Substitutions in a nanobody designed against a putative phosphohistidine phosphatase

The target is a putative phosphohistidine phosphatase from bacteria. The site is largely helical, with adjoining strands and loops, and mixes charged and hydrophobic side chains.

Target sequence: MPASDSVDLFLFRHGIAAERDHGQDHPDRPLTLRGVQRTLAVANRLRALGYRADQILCSPYRRAAETADLAVQAGLASQARIESTLAPGRDPRPLLRSLHGRCLLVGHEPDLSALAAALIGAAPGSLRLRKAGFCHLRWDALLDDPFGHAELQALLKPRLLIPCSD

Starting nanobody sequence: EVQLVESGGGVVQPGGSLRLSCAASGFTLSSYNMYWYRQAAGIERELIASIESDGETKYADSVKGRFTISRDNSENTMYLQMNSLRAEDTGLYYCVKGAYDGVRLTFGPPVWGQGTLVTVSS

This is the structural model for those sequences.
């Protein structure tokens, strides 16, 4: 059953990951302990604020899949699915034209910020997501093409969400 | 069917030790990231330790140096050795199977045990 006549897109940047080895961006870099803890704390706070997704799609990179797993543990959705177009440098625009309901995407910078800017019609570089940062966009589900037509509902840094810092 | 059963909780004096067990069935424990959470009354669950499928262990600052997570793959069981226990360690302790295994395209939900109670009191 469709929840509404709108699409709610949530963008969630992967948490803090192990440092790059010799400058290489290995797909198997895991979250650090701090990354796991901060990501879970952010996801729990988002749940407490009432955020829910019908599905989670994540980059195949380990740090993104681990972030999605923590989001499921926090109850933001019941499961996650690997989506290859969310890998660094890939093009998720066709995916966005087919979304319905409430969808959480877990991916990478600068790709997520670029996507958000394109959706709201902002200049490239206008937005930035921190690690474990969160962005909420909404558009009319009847639109053929959401780019340039989305509304920015929230752009939240972890420091605004973490429960122990008021 | 996937199950996690925690055991080993109990009442202990400050400075004491306990060893918690998490017996897994229906899956191979070493294929997944596994977690220990605890929950004190009126507080959100706290992640305190994890062991990754590759064997790497991680600890929250609140328990580092006092708690040790381990597993025995032949018994399909995860453990939490808790030393130098403090009153603030009191709570329900849960083991959790993460859903991501690096192989499947769709993963979740995670599986939670029912919890085992640890009470640290003088």
């Amino acid at each position: 059953m469709p929840a509404s006549d709108s699409v709610d897109l949530f963008l969630f940047r992967h948490g803090i990951a192990a440092e790059r080895d010799h400058g290489q961006d290995h797909p198997d870099r895991p979250l650090t302990l701090r990354g796991v803890q901060r990501t879970l704390a952010v996801a729990n706070r988002l749940r407490a604020l009432g955020y829910r997704a019908d599905q989670i799609l994540c980059s195949p990179y380990r740090r993104a899949a681990e972030t999605a797993d923590l989001a499921v543990q926090a109850g933001l959705a019941s499961q996650a699915r690997i989506e290859s177009t969310l890998a660094p440098g890939r093009d998720p625009r066709p995916l966005l034209r087919s979304l319905h309901g409430r969808c959480l995407l877990v991916g990478h910078e600068p790709d997520l910020s670029a996507l958000a800017a394109a959706l709201i019609g902002a200049a490239p570089g206008s937005l930035r997501l921190r690690k474990a940062g969160f962005c909420h966009l909404r558009w009319d589900a009847l639109l053929d093409d959401p780019f340039g037509h989305a509304e920015l509902q929230a752009l939240l840094k972890p420091r605004l969400l973490i429960p122990c810092s008021d | 069917e996937v199950q996690l059963v925690e055991s080993g909780g109990g009442v202990v004096q400050p400075g004491g030790s306990l060893r918690l067990s998490c017996a897994a069935s229906g899956f191979t424990l070493s294929s997944y990231n596994m977690y220990w959470y605890r929950q004190a009354a009126g507080i959100e669950r706290e992640l305190i330790a994890s062991i990754e499928s590759d064997g790497e262990t991680k600890y929250a600052d609140s328990v580092k140096g006092r708690f040790t997570i381990s597993r025995d793959n032949s018994e399909n069981t995860m453990y939490l050795q808790m030393n130098s226990l403090r009153a603030e360690d009191t709570g329900l302790y849960y083991c959790v199977k993460g859903a991501y295994d690096g192989v499947r395209l769709t993963f979740g939900p995670p599986v939670w045990g029912q919890g085992t109670l640890v009470t640290v009191s003088s």

Residues are numbered sequentially along each chain, without an antibody numbering scheme. All structures are computed, and each ranking reflects a prediction about the variant's interface rather than a measurement of binding.

Initially, the binder's CDR1 meets target E66 and Q73, its CDR2 reaches target L31, L33 and R62, and its framework covers target V36 and L40. CDR3 hydrogen-bonds through its backbone to target D69 and sets binder F107 between helix and strand residues. Each trial is compared with the parent sequence, the best design so far.

Y59V, in CDR2, ranks about level with the parent sequence. Tyrosine and valine both merely graze target L33, so the aromatic ring appears to contribute little. The substitution is not kept.

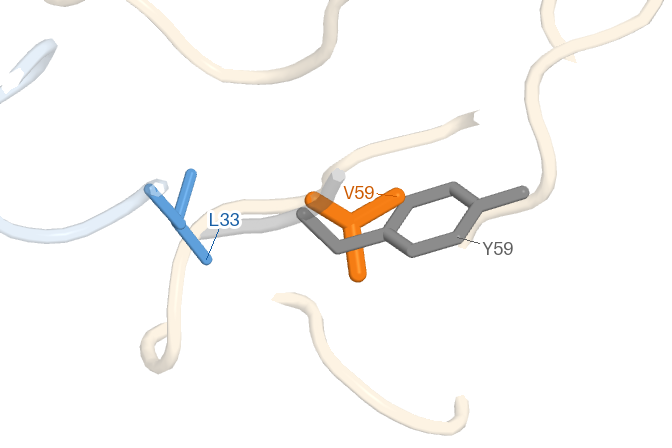
Y59V beside target L33, with the old side chain gray, the new one orange and target residues blue. Dashes in these pictures mark polar contacts in a single prediction; a bond that most other predictions lack is treated as absent in the text.

With P109A in CDR3, the design ranks worse. Either residue only brushes target V72 and S78, but binder Y35 stops packing against target Q73. Proline restricts the backbone and may help hold the loop in shape.

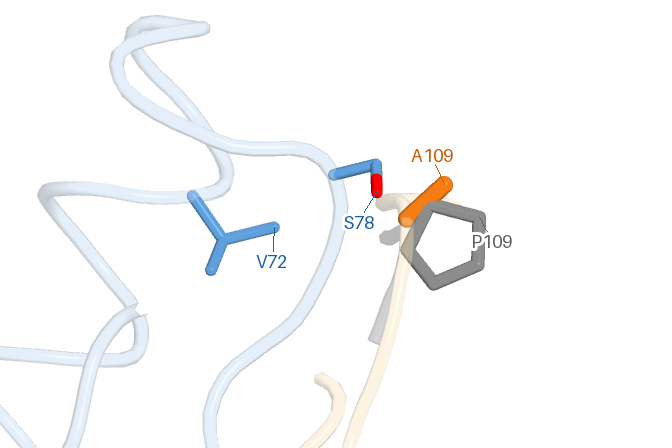
P109A with target V72 and S78.

G98F, also in CDR3, ranks far worse. The glycine lies at the edge of contact with target D69 and Q73, and the variant cannot be placed reliably on the target. A large ring may not fit where there was no side chain.

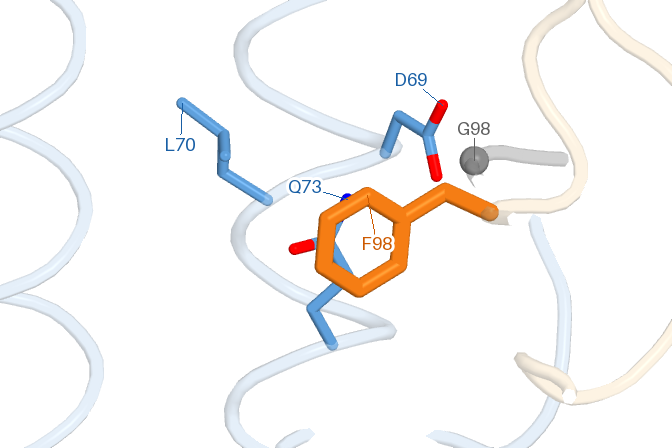
G98F laid onto the parent's pose, with target D69, L70 and Q73.

The CDR3 substitution L105K ranks better and gives the new parent sequence. Leucine rests against target I82 and shares a backbone hydrogen bond with it, whereas lysine forms a salt bridge with target D28. Binder A99 also gains packing against target D69 and V72, and binder F107 against target R81. The benefit plausibly combines charge pairing with a resettled loop.

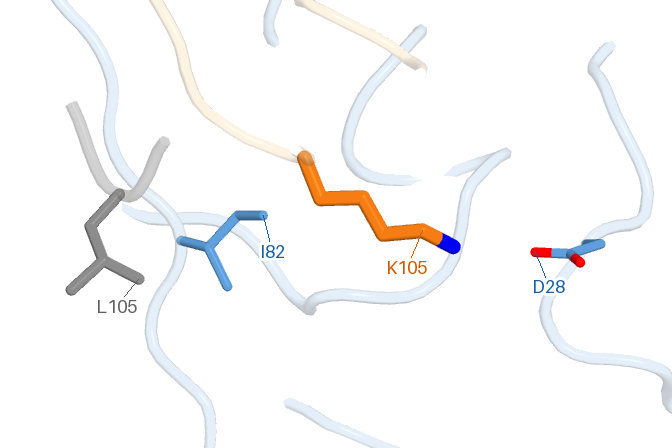
L105K with target D28 and I82, the old binder laid onto the new pose.

Together, K58A+Y59E in CDR2 rank far worse. Binder K58 hydrogen-bonds to the backbone of target L31 and lies along target T32 and L33; alanine retains only the L33 contact. Binder position 59 stays peripheral, and the hydrogen bond from binder N33 to target E66 disappears. Losing lysine is a plausible cause, although the added negative charge may contribute.

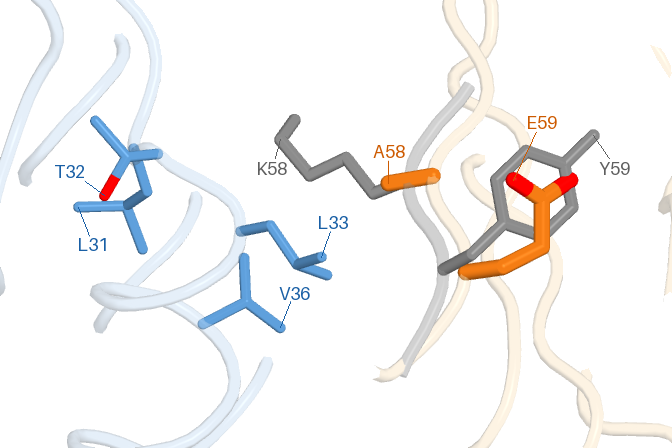
K58A+Y59E with target L31, T32, L33 and V36.

Y35I, in CDR1, leaves the ranking essentially unchanged and is not retained. Isoleucine scarcely reaches target Q73, against which tyrosine packs. Binder N33 loses its bond to target E66 and binder A99 its packing against target D69, so neither interaction seems indispensable.

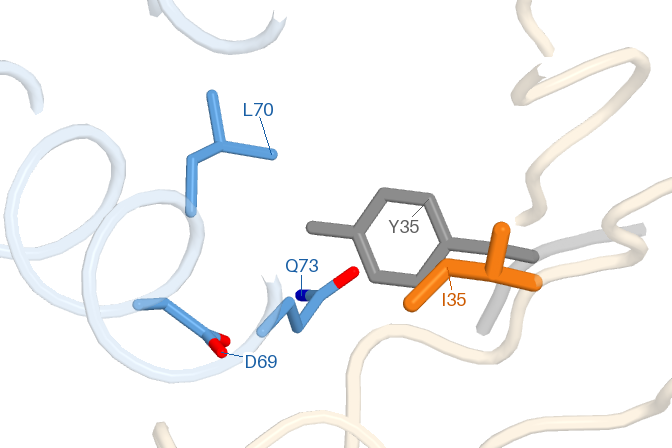
Y35I with target D69, L70 and Q73.

At the same position, Y35A ranks worse. The same two interactions are lost elsewhere, but alanine makes no consistent contact with the target. The comparison with isoleucine suggests that some bulk is useful here, even without an aromatic ring.

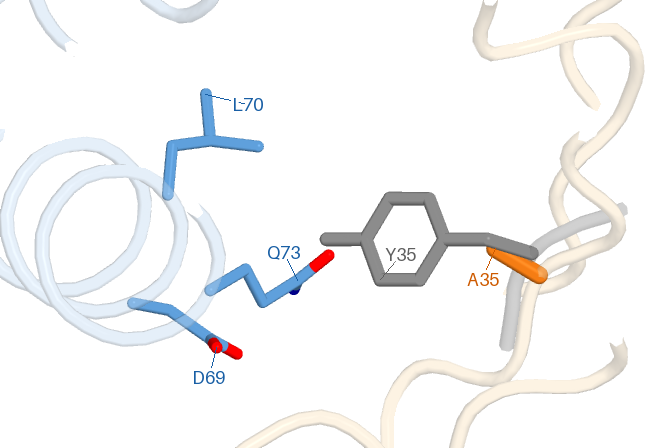
Y35A with target D69, L70 and Q73.

The G98H variant ranks worse. Unlike glycine, histidine hydrogen-bonds to target D69 and presses against both D69 and Q73. However, binder N33 and Y37 lose their hydrogen bonds to target E66 and Q73, and binder D54 loses a salt bridge to target R62. As with phenylalanine, added volume may disturb the wider interface.

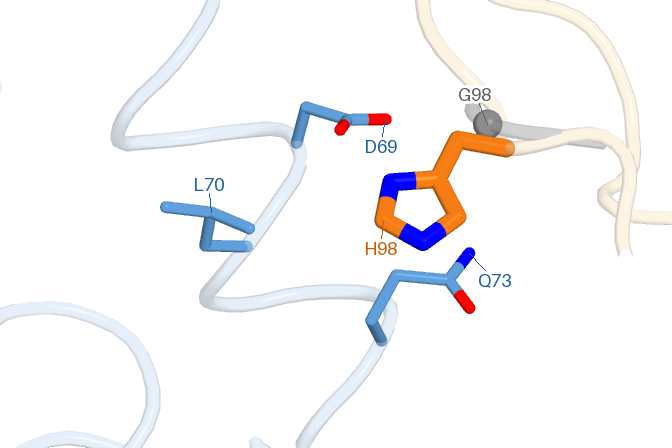
G98H with target D69, L70 and Q73.

K58H ranks far worse than the parent sequence. Histidine packs against target L33 and bonds to its backbone, giving up lysine's contacts with target L31 and T32. Binder Y35 gains a hydrogen bond to target Q73, while binder A99 loses packing against target D69. The new bonds apparently do not compensate for the altered fit.

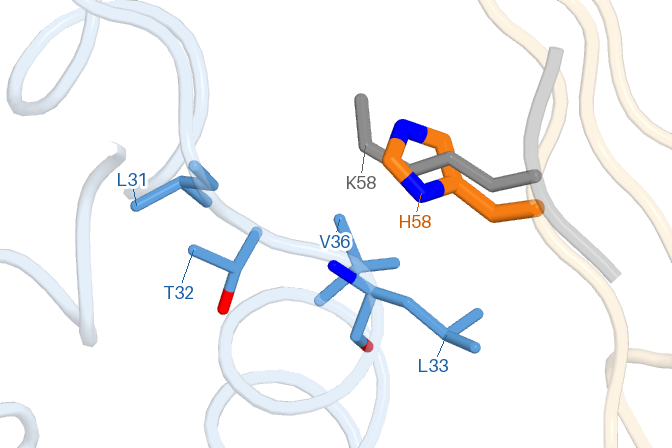
K58H with target L31, T32, L33 and V36.

Introducing E52F in CDR2 makes the design rank worse. Glutamate forms a salt bridge with target R62 but sits near the like-charged target E66. Phenylalanine replaces both interactions with packing against E66, and binder N33 loses its hydrogen bond and binder A99 its packing against target D69. A bulky nonpolar ring seems ill suited to this charged patch.

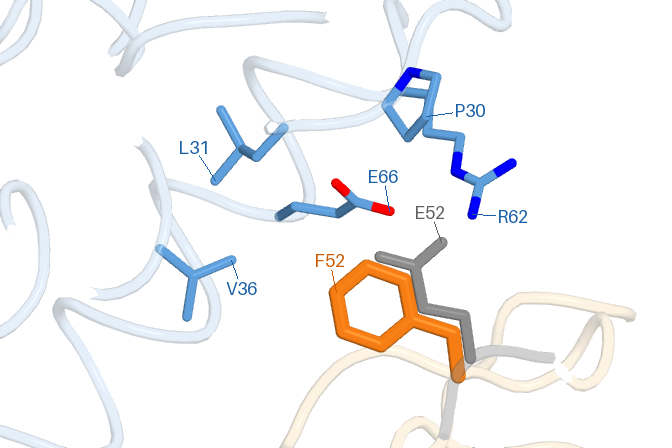
E52F with target P30, L31, V36, R62 and E66.

One residue along, S53W ranks better and joins L105K in the parent sequence. Serine has no persistent target contact, whereas tryptophan lies against target R62. A broad aromatic face suits arginine's flat, positive group, which may explain the gain even though binder F107 loses its packing against target I82.

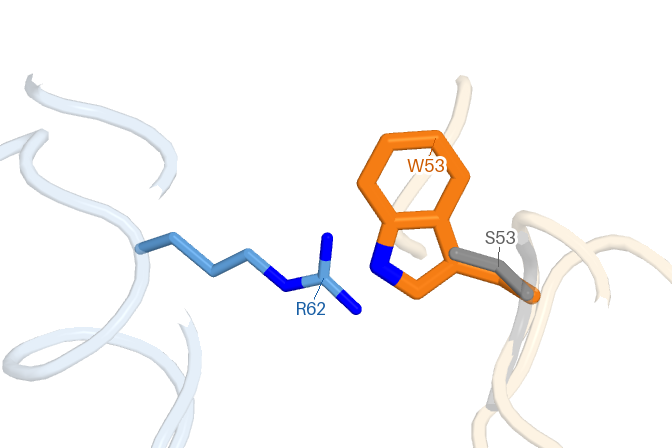
S53W with target R62.

The pair E52D+Y100D ranks far worse. In the parent, binder E52 pairs with target R62, while binder Y100 covers target A65 and D69 and bonds to D69 through its backbone. No dependable complex is predicted for the variant. Removing the ring and placing an acid near target D69 could be unfavorable, but this cannot be separated from shortening the glutamate.

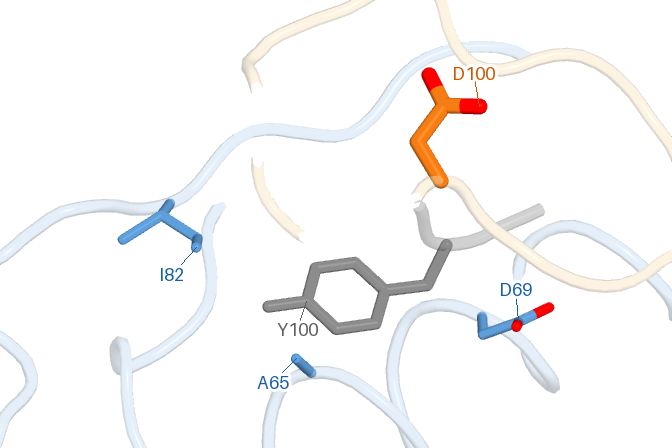
Y100D laid onto the parent's pose, with target A65, D69 and I82.

With K58V, the design ranks far worse. Valine contacts target L33 and V36 but lacks lysine's reach to target L31 and T32. Elsewhere, binder Y35 and F107 gain interactions while binder N33, L47 and A99 lose some. Local hydrophobic packing seems an inadequate replacement in this setting.

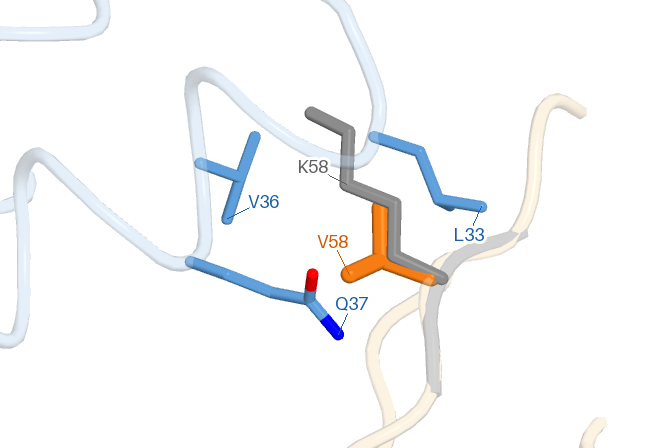
K58V with target L33, V36 and Q37, the old binder laid onto the new pose.

K105W, in CDR3, ranks far worse. In the current parent, the lysine only skims target I82 and shows no salt bridge, so lost contacts explain little. The variant's placement is uncertain, and tryptophan may simply be too large beside the target's strand.

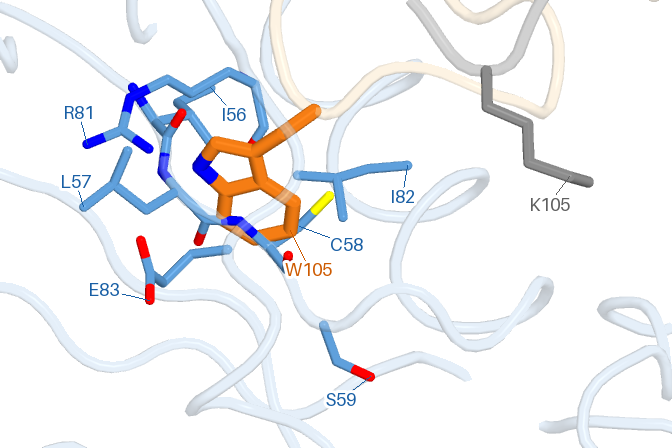
K105W laid onto the parent's pose, with target I56, L57, C58, S59, R81, I82 and E83.

For D54T+K58I the ranking holds about steady, and the parent sequence stays. Threonine gives up the salt bridge to target R62, and isoleucine keeps only target L33 among lysine's partners. Binder F107 regains target I82, while binder N33 and L47 lose contacts with target E66 and V36. These contacts do not explain why the pair is tolerated when the other replacements of binder K58 are not.

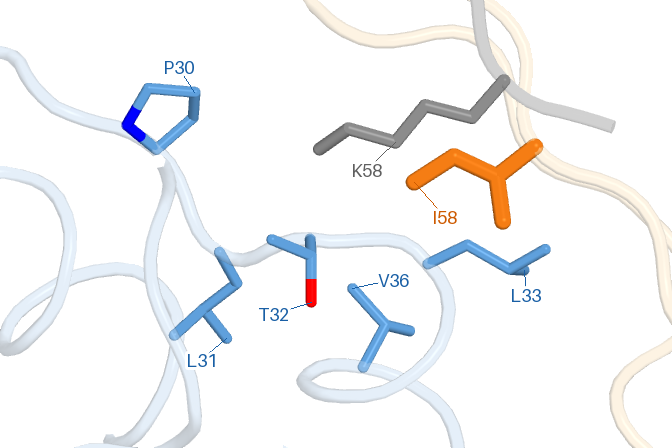
K58I with target P30, L31, T32, L33 and V36.

E52F, now in a parent carrying S53W, ranks far worse. The salt bridge to target R62 is again lost, and the ring makes only glancing contact with target V36, R62 and E66. The neighboring tryptophan may make a second large aromatic harder to accommodate.

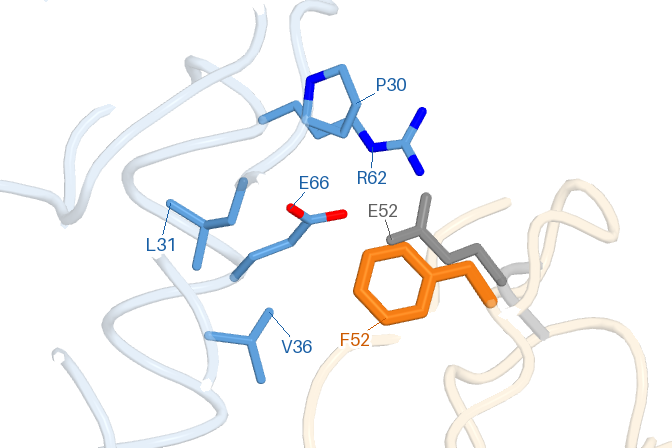
E52F with target P30, L31, V36, R62 and E66.

In CDR3, Y100V+F107Y ranks far worse. In the parent, binder Y100 covers target A65 and D69, and binder F107 nestles among target C58, A65, A68, D69, A80 and R81. The variant has no trustworthy predicted pose, so its contacts are unknown. Valine removes a broad ring, and tyrosine adds a hydroxyl to what appears to be a snug, partly nonpolar pocket; either change or both could be responsible.

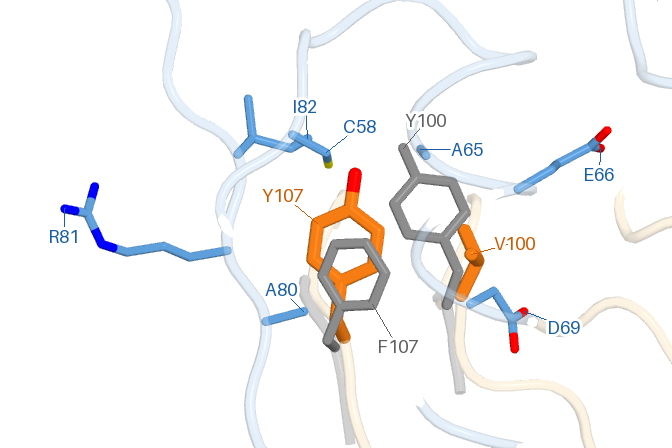
Y100V+F107Y laid onto the parent's pose, with target C58, A65, E66, D69, A80, R81 and I82.

E52S+P110A ranks better and is carried forward. Serine hardly reaches target R62, giving up the salt bridge but also removing a negative charge beside target E66. In CDR3, alanine reduces proline's packing against target V72 and Q73 to a light touch. Binder K58, V96 and F107 gain packing against target V36, Q73 and I82, respectively, while binder L47 and A99 lose it against target V36 and D69. Relief of repulsion or a shift in CDR3 could account for the gain, but neither substitution is tested alone.

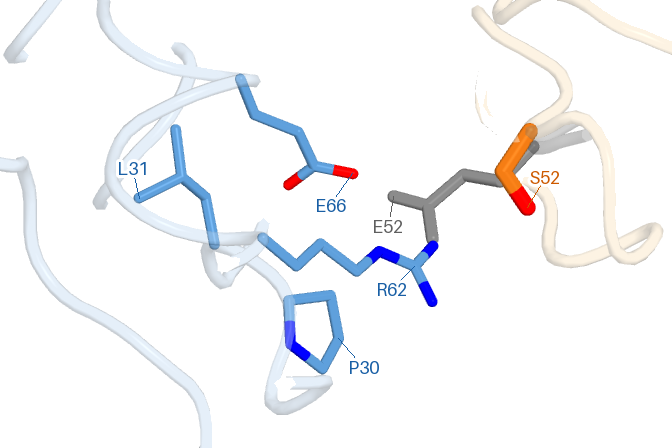
E52S with target P30, L31, R62 and E66.

The best design overall carries E52S+S53W+L105K+P110A. It ranks far better than the starting nanobody, and its interface is predicted with confidence.

Final nanobody sequence: EVQLVESGGGVVQPGGSLRLSCAASGFTLSSYNMYWYRQAAGIERELIASISWDGETKYADSVKGRFTISRDNSENTMYLQMNSLRAEDTGLYYCVKGAYDGVRKTFGPAVWGQGTLVTVSS

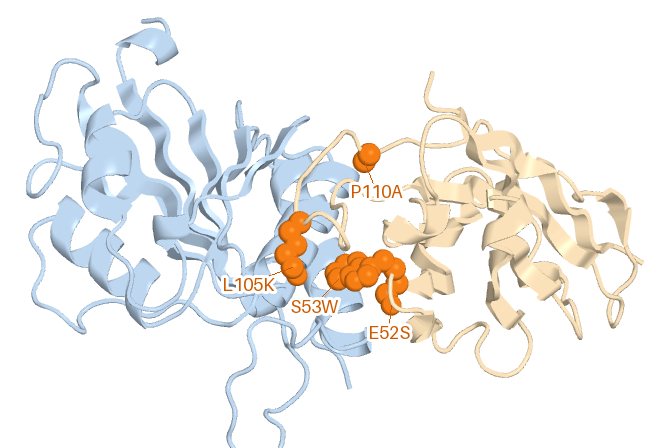
The final complex, with the target pale blue, the binder pale orange and the side chains that differ from the start as orange spheres.

The predictions favor a binder whose CDR3 lies along the target helix from A65 to Q73. Binder F107 fills the space between that helix and the neighboring strands, binder Y100 covers target A65 and D69, and the backbones of binder A99 and Y100 hydrogen-bond to D69. Both aromatics seem worth keeping, although they are changed only in paired substitutions. Beside them, binder position 35 appears to need a sizable side chain near target Q73, and framework residues Y37 and L47 cover target L40.

Around this core, the predictions favor tryptophan at binder position 53 against target R62, which also pairs with binder D54, and lysine at position 105 within reach of target D28. Lysine is the safest choice at binder position 58, along target T32 and L33, though isoleucine is tolerated alongside D54T. Small residues at binder positions 52 and 110 are favored as a pair, and position 59 accepts valine as readily as tyrosine. The rankings argue against large rings at binder positions 52 and 105, rings in place of G98, and alanine at position 35 or 109.